Target, an RmlD-like substrate binding domain-containing protein from Archaea: MEPLLQIEKIDVYSPNGNGPINYWVQEIIEGRMPELDKEIHYWVHVRDVERAVETLQTNNIAGVFSLSGRRAWNQQMVLDEITRLWLRFQNAVHGTHTAESLSDIPSPAAFQVEEEHIRPNLAPLHEALVNCGTDGWRPLIAMRVGLMECIAAELENTSK

Starting binder, a 119-residue nanobody: EVQLLESGGGLVQPGGSLRLSCAASGRGFEFSAMAWFRQAPGKERELVSEITFLENAKYADSVKGRFTISRDNSKNTLYLQMNSLKPEDTAVYYCNARQLSGPRFEEYWGQGTLVTVSS

Backbone model:
Amino acid sequence: MEPLLQIEKIDVYSPNGNGPINYWVQEIIEGRMPELDKEIHYWVHVRDVERAVETLQTNNIAGVFSLSGRRAWNQQMVLDEITRLWLRFQNAVHGTHTAESLSDIPSPAAFQVEEEHIRPNLAPLHEALVNCGTDGWRPLIAMRVGLMECIAAELENTSK
Amino acid sequence: EVQLLESGGGLVQPGGSLRLSCAASGRGFEFSAMAWFRQAPGKERELVSEITFLENAKYADSVKGRFTISRDNSKNTLYLQMNSLKPEDTAVYYCNARQLSGPRFEEYWGQGTLVTVSS
Repeated sequence: MEPLLQIEKIDVYSPNGNGPINYWVQEIIEGRMPELDKEIHYWVHVRDVERAVETLQTNNIAGVFSLSGRRAWNQQMVLDEITRLWLRFQNAVHGTHTAESLSDIPSPAAFQVEEEHIRPNLAPLHEALVNCGTDGWRPLIAMRVGLMECIAAELENTSK
Repeated sequence: EVQLLESGGGLVQPGGSLRLSCAASGRGFEFSAMAWFRQAPGKERELVSEITFLENAKYADSVKGRFTISRDNSKNTLYLQMNSLKPEDTAVYYCNARQLSGPRFEEYWGQGTLVTVSS
């Protein structure tokens, strides 16, 4: 008999990973802007993925599911957040340069991805998680929080 | 705004050594990516060495093993130790800094210091 649970994990990132987000953080910290791409992603933090998978496995859920973040991101939205966080860190060290440099960086909350893209169908995952007694598929880790962890991981790895 | 001032250039014999300094004024030196470039007469400016905030250093192949880049964030100063100098190292050496300013990196350049290597 074939396996009863199959999960296609889409656009997962991790603070200690080697994916595109980790590369972009490294480049910005080292004084370079990454080469632009046109990819659209539904980034999701690895801890949210692990929590969902554990819930499905513990409840013996069967089926085929796609698992991704719920919001579309382009590269520039992610780069803008990394840049804002990195400038905020620098300003905290200096204690004096908070508002002026940050005002020039757009907030991703004001942007929507306009290009045609295929959204993953997350309804089956959501319903399966509801049937497990949860609030459904609900990533808890905001991109800003995950990116702060990526920056911290990069700083820790290089300082060694 | 960052201002950069190079010093330490001069005339030296082949095989000799020089130490270049770049004094930075302004804030945020410790978070800047810093570099040395050089330009020989009739040639385009080329990267010699760079050092990042994380002190990761890179070198042009022509200077590996002979030149050492370093920085002292307490003195806002970038250094280039040049050993085993050759006539082909003769050039004006420029200090370069890149700082994040809003959504973009901004570049700053010094005026340069002349290094002449001749017998």

The site was mostly helical, comprising target I28–E30, a stretch from D80 to H94, and E154, L155 and T158, along with loop residues G31–M33. The nanobody reached it with all three of its binding loops, the CDRs. Numbering runs sequentially along each chain rather than following an antibody scheme, and every mutation was in the binder. All structures and binding effects described here were computed, not measured.

Trial 1 made G28Y, E30I, L54R and P103F in the starting design. Binder G28 and E30 had grazed target H94, L54 had rested on target I29 and T158, and P103 on target D104 and I105. The set was disfavored by the calculation. Y28 hydrogen-bonded to target N91, I30 still grazed H94, R54 formed salt bridges with target E30 and E154, and F103 lay against target R84. These gains may not have repaid the loss of leucine's hydrophobic packing, though no single mutation could be blamed.

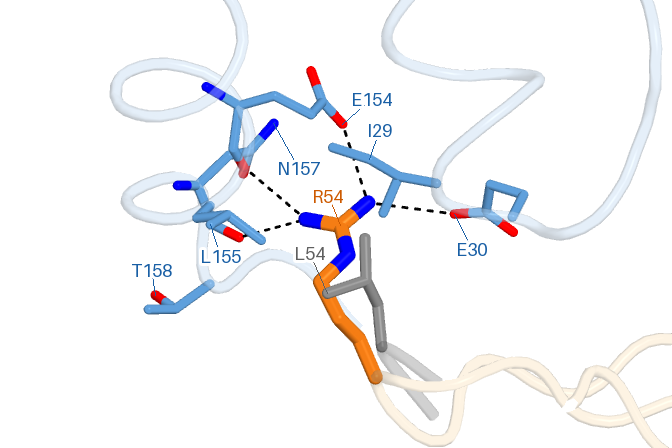
L54R near target I29, E30, E154 and T158, with the old side chain gray, the new one orange and target residues blue. Only one of the repeated predictions is pictured each time, with dashes for its possible hydrogen bonds; the discussion ignores those that don't recur across predictions.

Trial 2 returned to the start for F29I and S101V, at positions with no persistent target contact. The pair was expected to enhance affinity and became the running best. Neither new residue engaged the target, and P103 loosened its hold on target D104 and I105, so the contacts did not explain the gain.

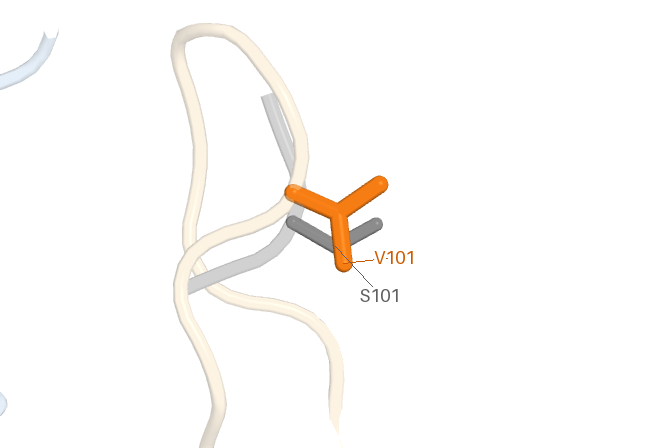
S101V, with no target residue close enough to draw.

Trial 3 added A33Y and L54N to that design. Binder A33 had brushed target E30 and G31, while L54 lay against target I29, E30 and T158. The calculation strongly disfavored the pair and found no reliable binding arrangement. Tyrosine may have crowded a space suited to alanine, or polar asparagine may have been a poor partner for I29.

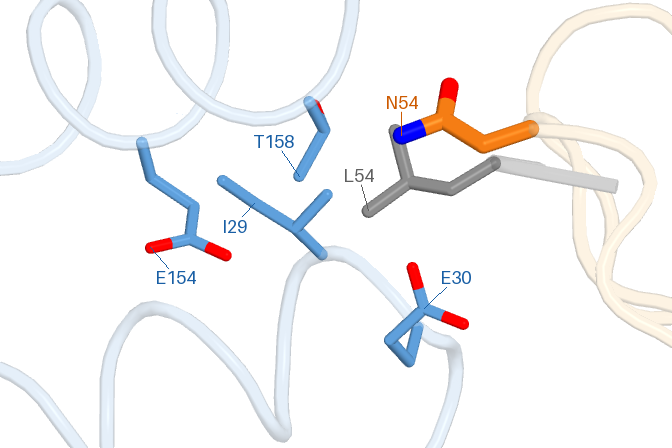
L54N overlaid on the earlier design's pose, beside target I29, E30 and T158.

Trial 4 combined E30L, F31Q, A33N and L54H. In the running best, binder E30 hydrogen-bonded to target H94, and F31 nestled against target W86, Q90, V93 and H94. Binder A33 and L54 sat by target E30. This combination was expected to reduce affinity sharply, and its placement was uncertain. Making two hydrophobic contact residues polar at once was a plausible cause.

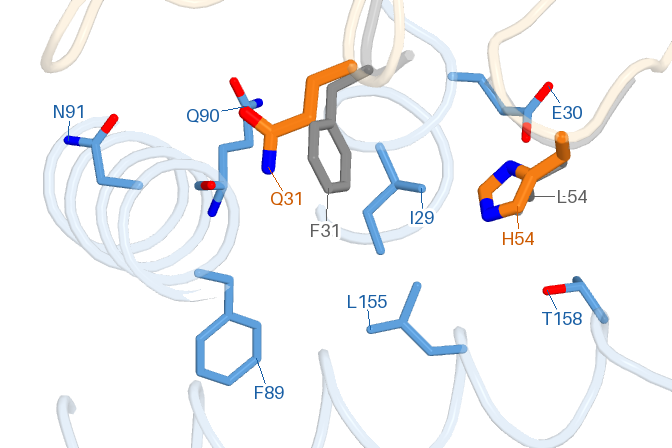
F31Q and L54H overlaid on the earlier design's pose, with target I29, F89, Q90 and T158.

Trial 5 introduced two glycines, E30G and E55G. Binder E30 had supplied the hydrogen bond to target H94, whereas E55 had no lasting contact. The variant was heavily disfavored by the calculation, with no dependable model of the complex. Glycine removes the side chain and frees the backbone, so the loops may have lost shape as well as a bond.

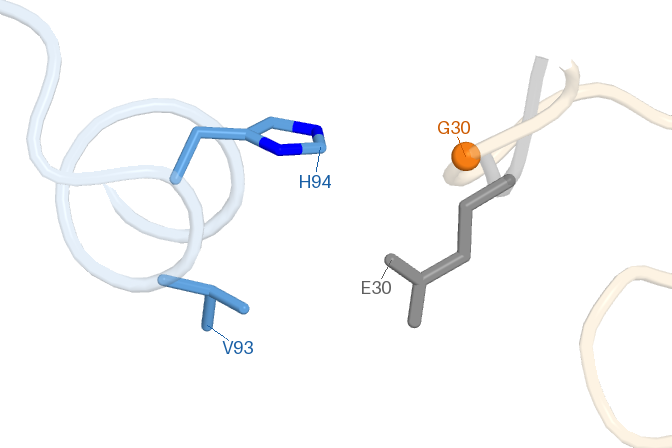
E30G beside target V93 and H94.

Trial 6 remodelled CDR2 with T52H, F53W, L54Y and N56R. Binder T52 and N56 had both hydrogen-bonded to target E30, F53 had touched target W86 and L155, and L54 had covered target I29, E30 and T158. These mutations were expected to reduce affinity greatly, and the binder could not be placed with confidence. All four side chains grew, probably overfilling the space around the target's glutamate.

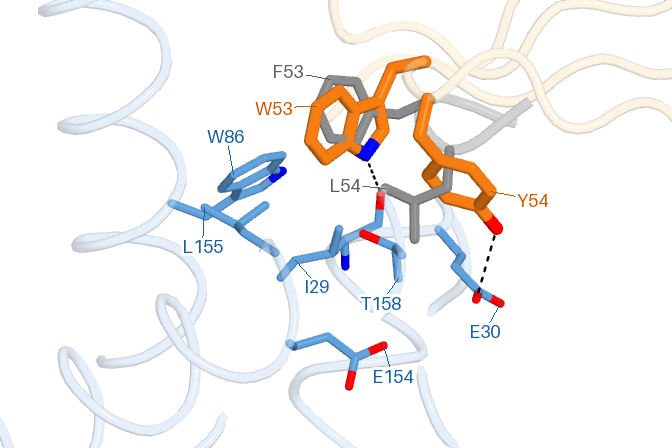
L54Y and F53W among target I29, E30, W86, L155 and T158.

Trial 7 paired F31T with L54R, replacing the ring against target W86, Q90, V93 and H94 and the leucine beside target I29 and T158. The calculation disfavored this by a wide margin and left the binding geometry unresolved. Threonine offers far less packing surface than phenylalanine, and arginine put a charge where nonpolar contact had been. Either could have mattered.

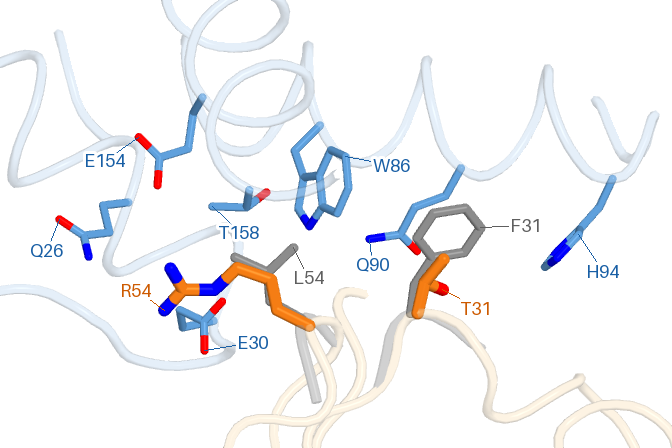
L54R and F31T overlaid on the earlier design's pose, near target E30, W86, H94 and T158.

Trial 8 tested F31L and L100F. Binder F31 had occupied the patch from target W86 to H94, and L100 had leaned on target T83, W86 and L87. The exchange was expected to reduce affinity substantially, and no trustworthy pose emerged. Both positions stayed hydrophobic, which suggested that shape mattered too: a flat ring and a branched chain fill space differently.

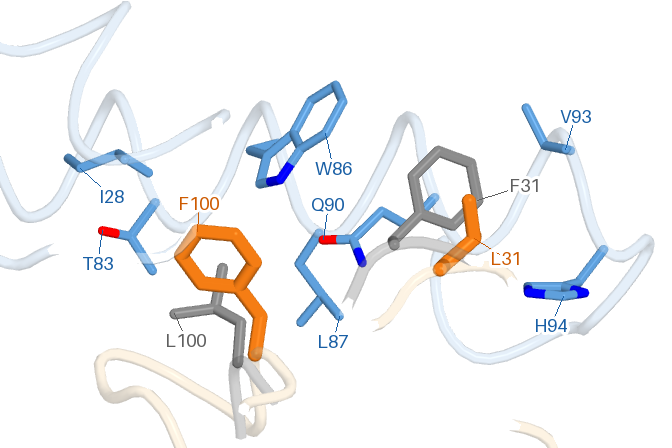
F31L and L100F with target T83, W86, L87, V93 and H94.

Trial 9 made T52H and F105W. Binder T52 had hydrogen-bonded to target E30, and F105 had lain across target I28, G31, R32 and M33. The calculation strongly disfavored the variant, which had no convincing position on the target. Histidine may have disturbed threonine's short-range bond, or tryptophan may have been too broad for the target loop.

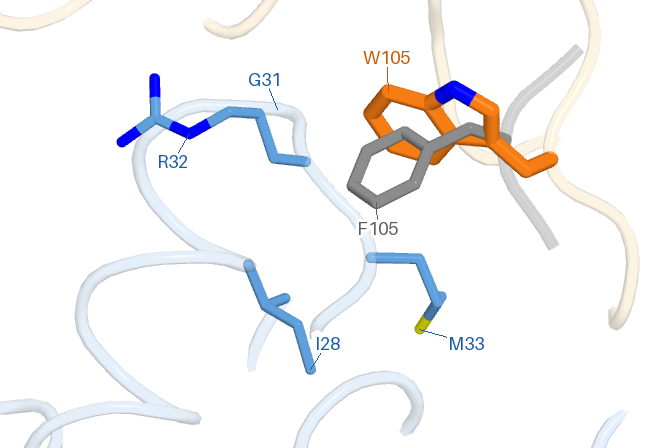
F105W overlaid on the earlier design's pose, against target I28, G31, R32 and M33.

Trial 10 tried R98L and F105Y. Binder R98 had hydrogen-bonded to the backbone of target G31, on the loop that F105 also touched. The two were expected to reduce affinity markedly. The binder adopted another pose, with L98 skimming target V93 and H94 and Y105 against target F89 and H97. Losing the backbone bond or adding a hydroxyl to the ring may have unseated CDR3.

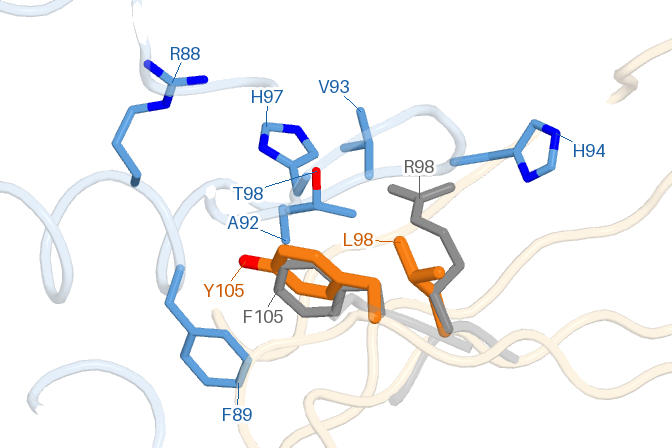
F105Y and R98L near target F89, V93, H94 and H97, with the old binder overlaid on the new pose.

Trial 11 brought together E55G, Q99M, P103L and E107D. Of the old residues, only P103 reached the target, lightly brushing its M33, D80, T83, D104 and I105. The calculation favored the set, and all four were carried into the running best. L103 now packed against target D80, T83, R84 and I105, while the other three stayed out of contact and binder E30 lost its bond to target H94. Leucine's longer reach was a likely contributor, although it was not tested alone. The acceptance of E55G here also cast suspicion on E30G in trial 5.

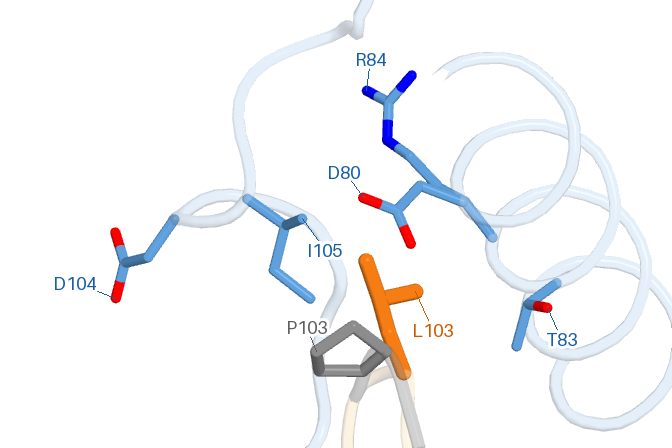
P103L with target D80, T83, R84 and I105.

Trial 12 applied G28Y, F53M, L100E and G102P to the updated design. Binder G28 had grazed target H94, F53 had met target I29, W86 and L155, and L100 had rested on target T83 and L87, which G102 also skimmed. The result was strongly disfavored by the calculation, and no pose could be relied on. A charge beside L87, a lost aromatic ring or a proline constraining CDR3 could each have been costly.

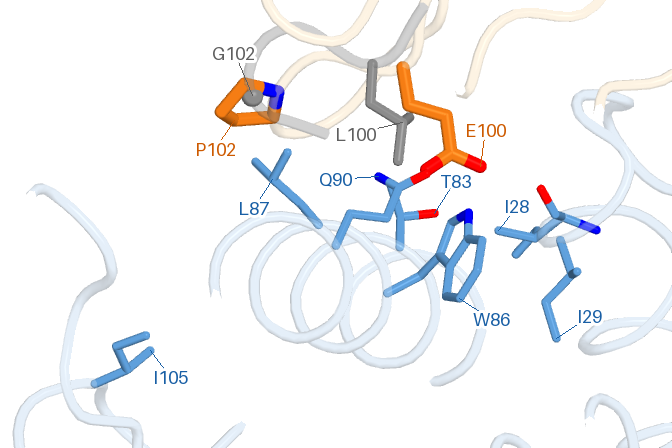
L100E and G102P near target T83, W86, L87 and I105.

Trial 13 made S32A and A57I, where neither binder residue had been in regular contact with the target. This pair was expected to enhance affinity and joined the running best. The new side chains made no steady contacts either. They may have supported CDR1 and CDR2 from within, but the interface offered no direct explanation.

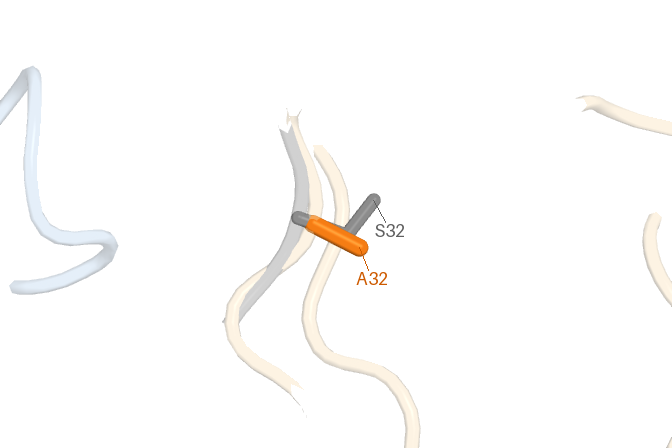
S32A, with no target residue near enough to show.

Trial 14 built on that design with F31Y, R98K, G102Y and L103Y. Binder F31 had touched target W86, F89, Q90, V93 and H94, and L103 had touched target D80, T83 and R84. R98 had grazed target G31, and G102 target T83 and L87. The calculation heavily disfavored the set. Y31 lost V93, K98 still grazed G31, and Y103 kept D80 but traded T83 and R84 for target I105. Y102 reached target E100 and I105, and binder R27 gained a hydrogen bond to Q90. The new contacts apparently did not compensate for poorer packing on the helix.

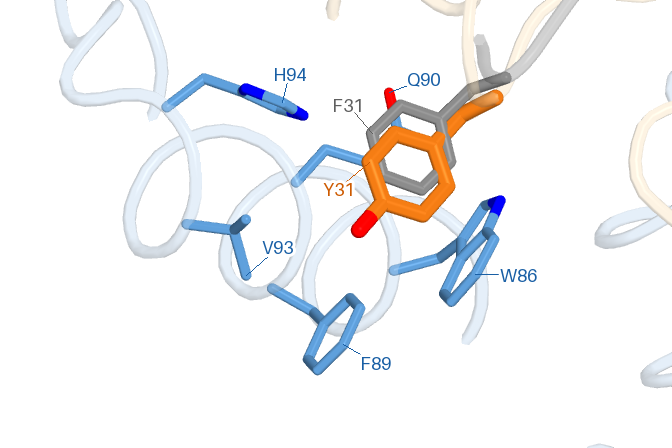
F31Y beside target W86, F89, Q90, V93 and H94.

Trial 15 combined E30K, A33T, N56K and F105N. Binder E30, again bonded to target H94, and N56, bonded to target E30, had provided polar contacts. A33 had brushed target E30 and G31, and F105 had covered target I28 and G31–M33. These changes were expected to reduce affinity severely, and the complex could not be modelled reliably. Asparagine probably could not replace the ring's broad surface, and the lysines may have disrupted both hydrogen bonds.

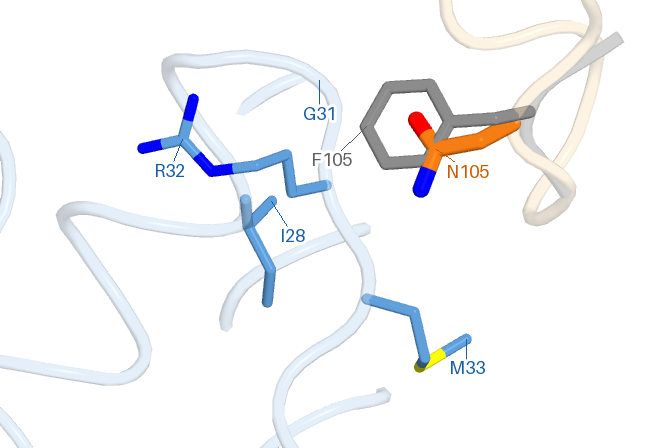
F105N with target I28, G31, R32 and M33.

Trial 16 tested F53P and F105V, replacing the ring on target I29, W86 and L155 and the ring on target I28 and G31–M33. The calculation disfavored the pair by a large margin. P53 packed only against target E30, and V105 only against target G31. Binder L103 lost target D80, while binder R98 bonded to the backbone of target E30 but approached the like-charged target R32. The smaller side chains seemed unable to span either patch.

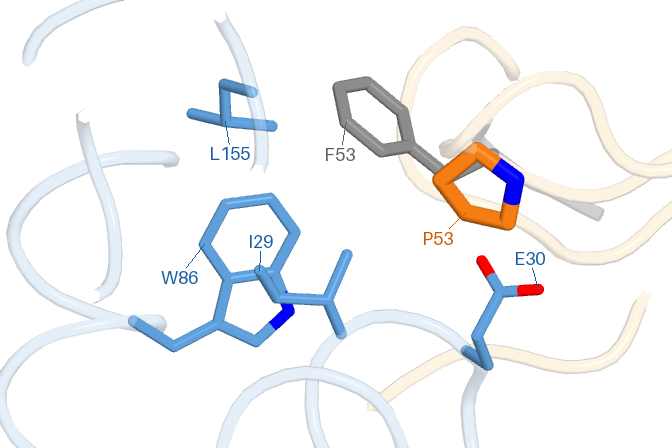
F53P near target I29, E30, W86 and L155.

The best design overall came from trial 13 and carried F29I, S32A, E55G, A57I, Q99M, S101V, P103L and E107D. It had a confidently modelled interface and was strongly favored by the calculation over the start.

Final binder: EVQLLESGGGLVQPGGSLRLSCAASGRGIEFAAMAWFRQAPGKERELVSEITFLGNIKYADSVKGRFTISRDNSKNTLYLQMNSLKPEDTAVYYCNARMLVGLRFEDYWGQGTLVTVSS

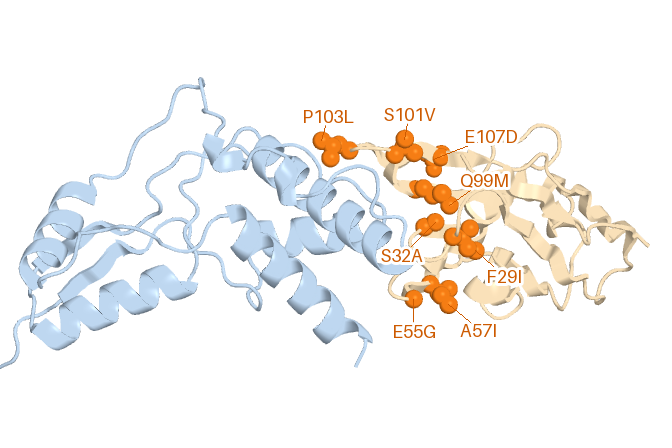
The final complex, with the target pale blue, the binder pale orange and side chains that differ from the start as orange spheres.

For this target, the predictions favored three binder phenylalanines: F31 on the target patch from W86 to H94, F53 on target I29, W86 and L155, and F105 on target I28 and G31–M33. Leucines completed the packing, with L54 on target I29 and T158, L100 on target T83 and L87, and L103 on target D80, T83 and R84. Compact polar T52 and N56, helped by the backbone of L54, hydrogen-bonded to target E30, while binder E30 paired with target H94.

The predictions argued against replacing those rings, even with other aromatics, putting charged or bulkier residues at binder 54 and 100, or enlarging binder 33, 52 and 56. Because mutations always came in groups, these remained patterns rather than isolated effects. The favored designs preserved the established core and varied the positions around it that had little or no target contact.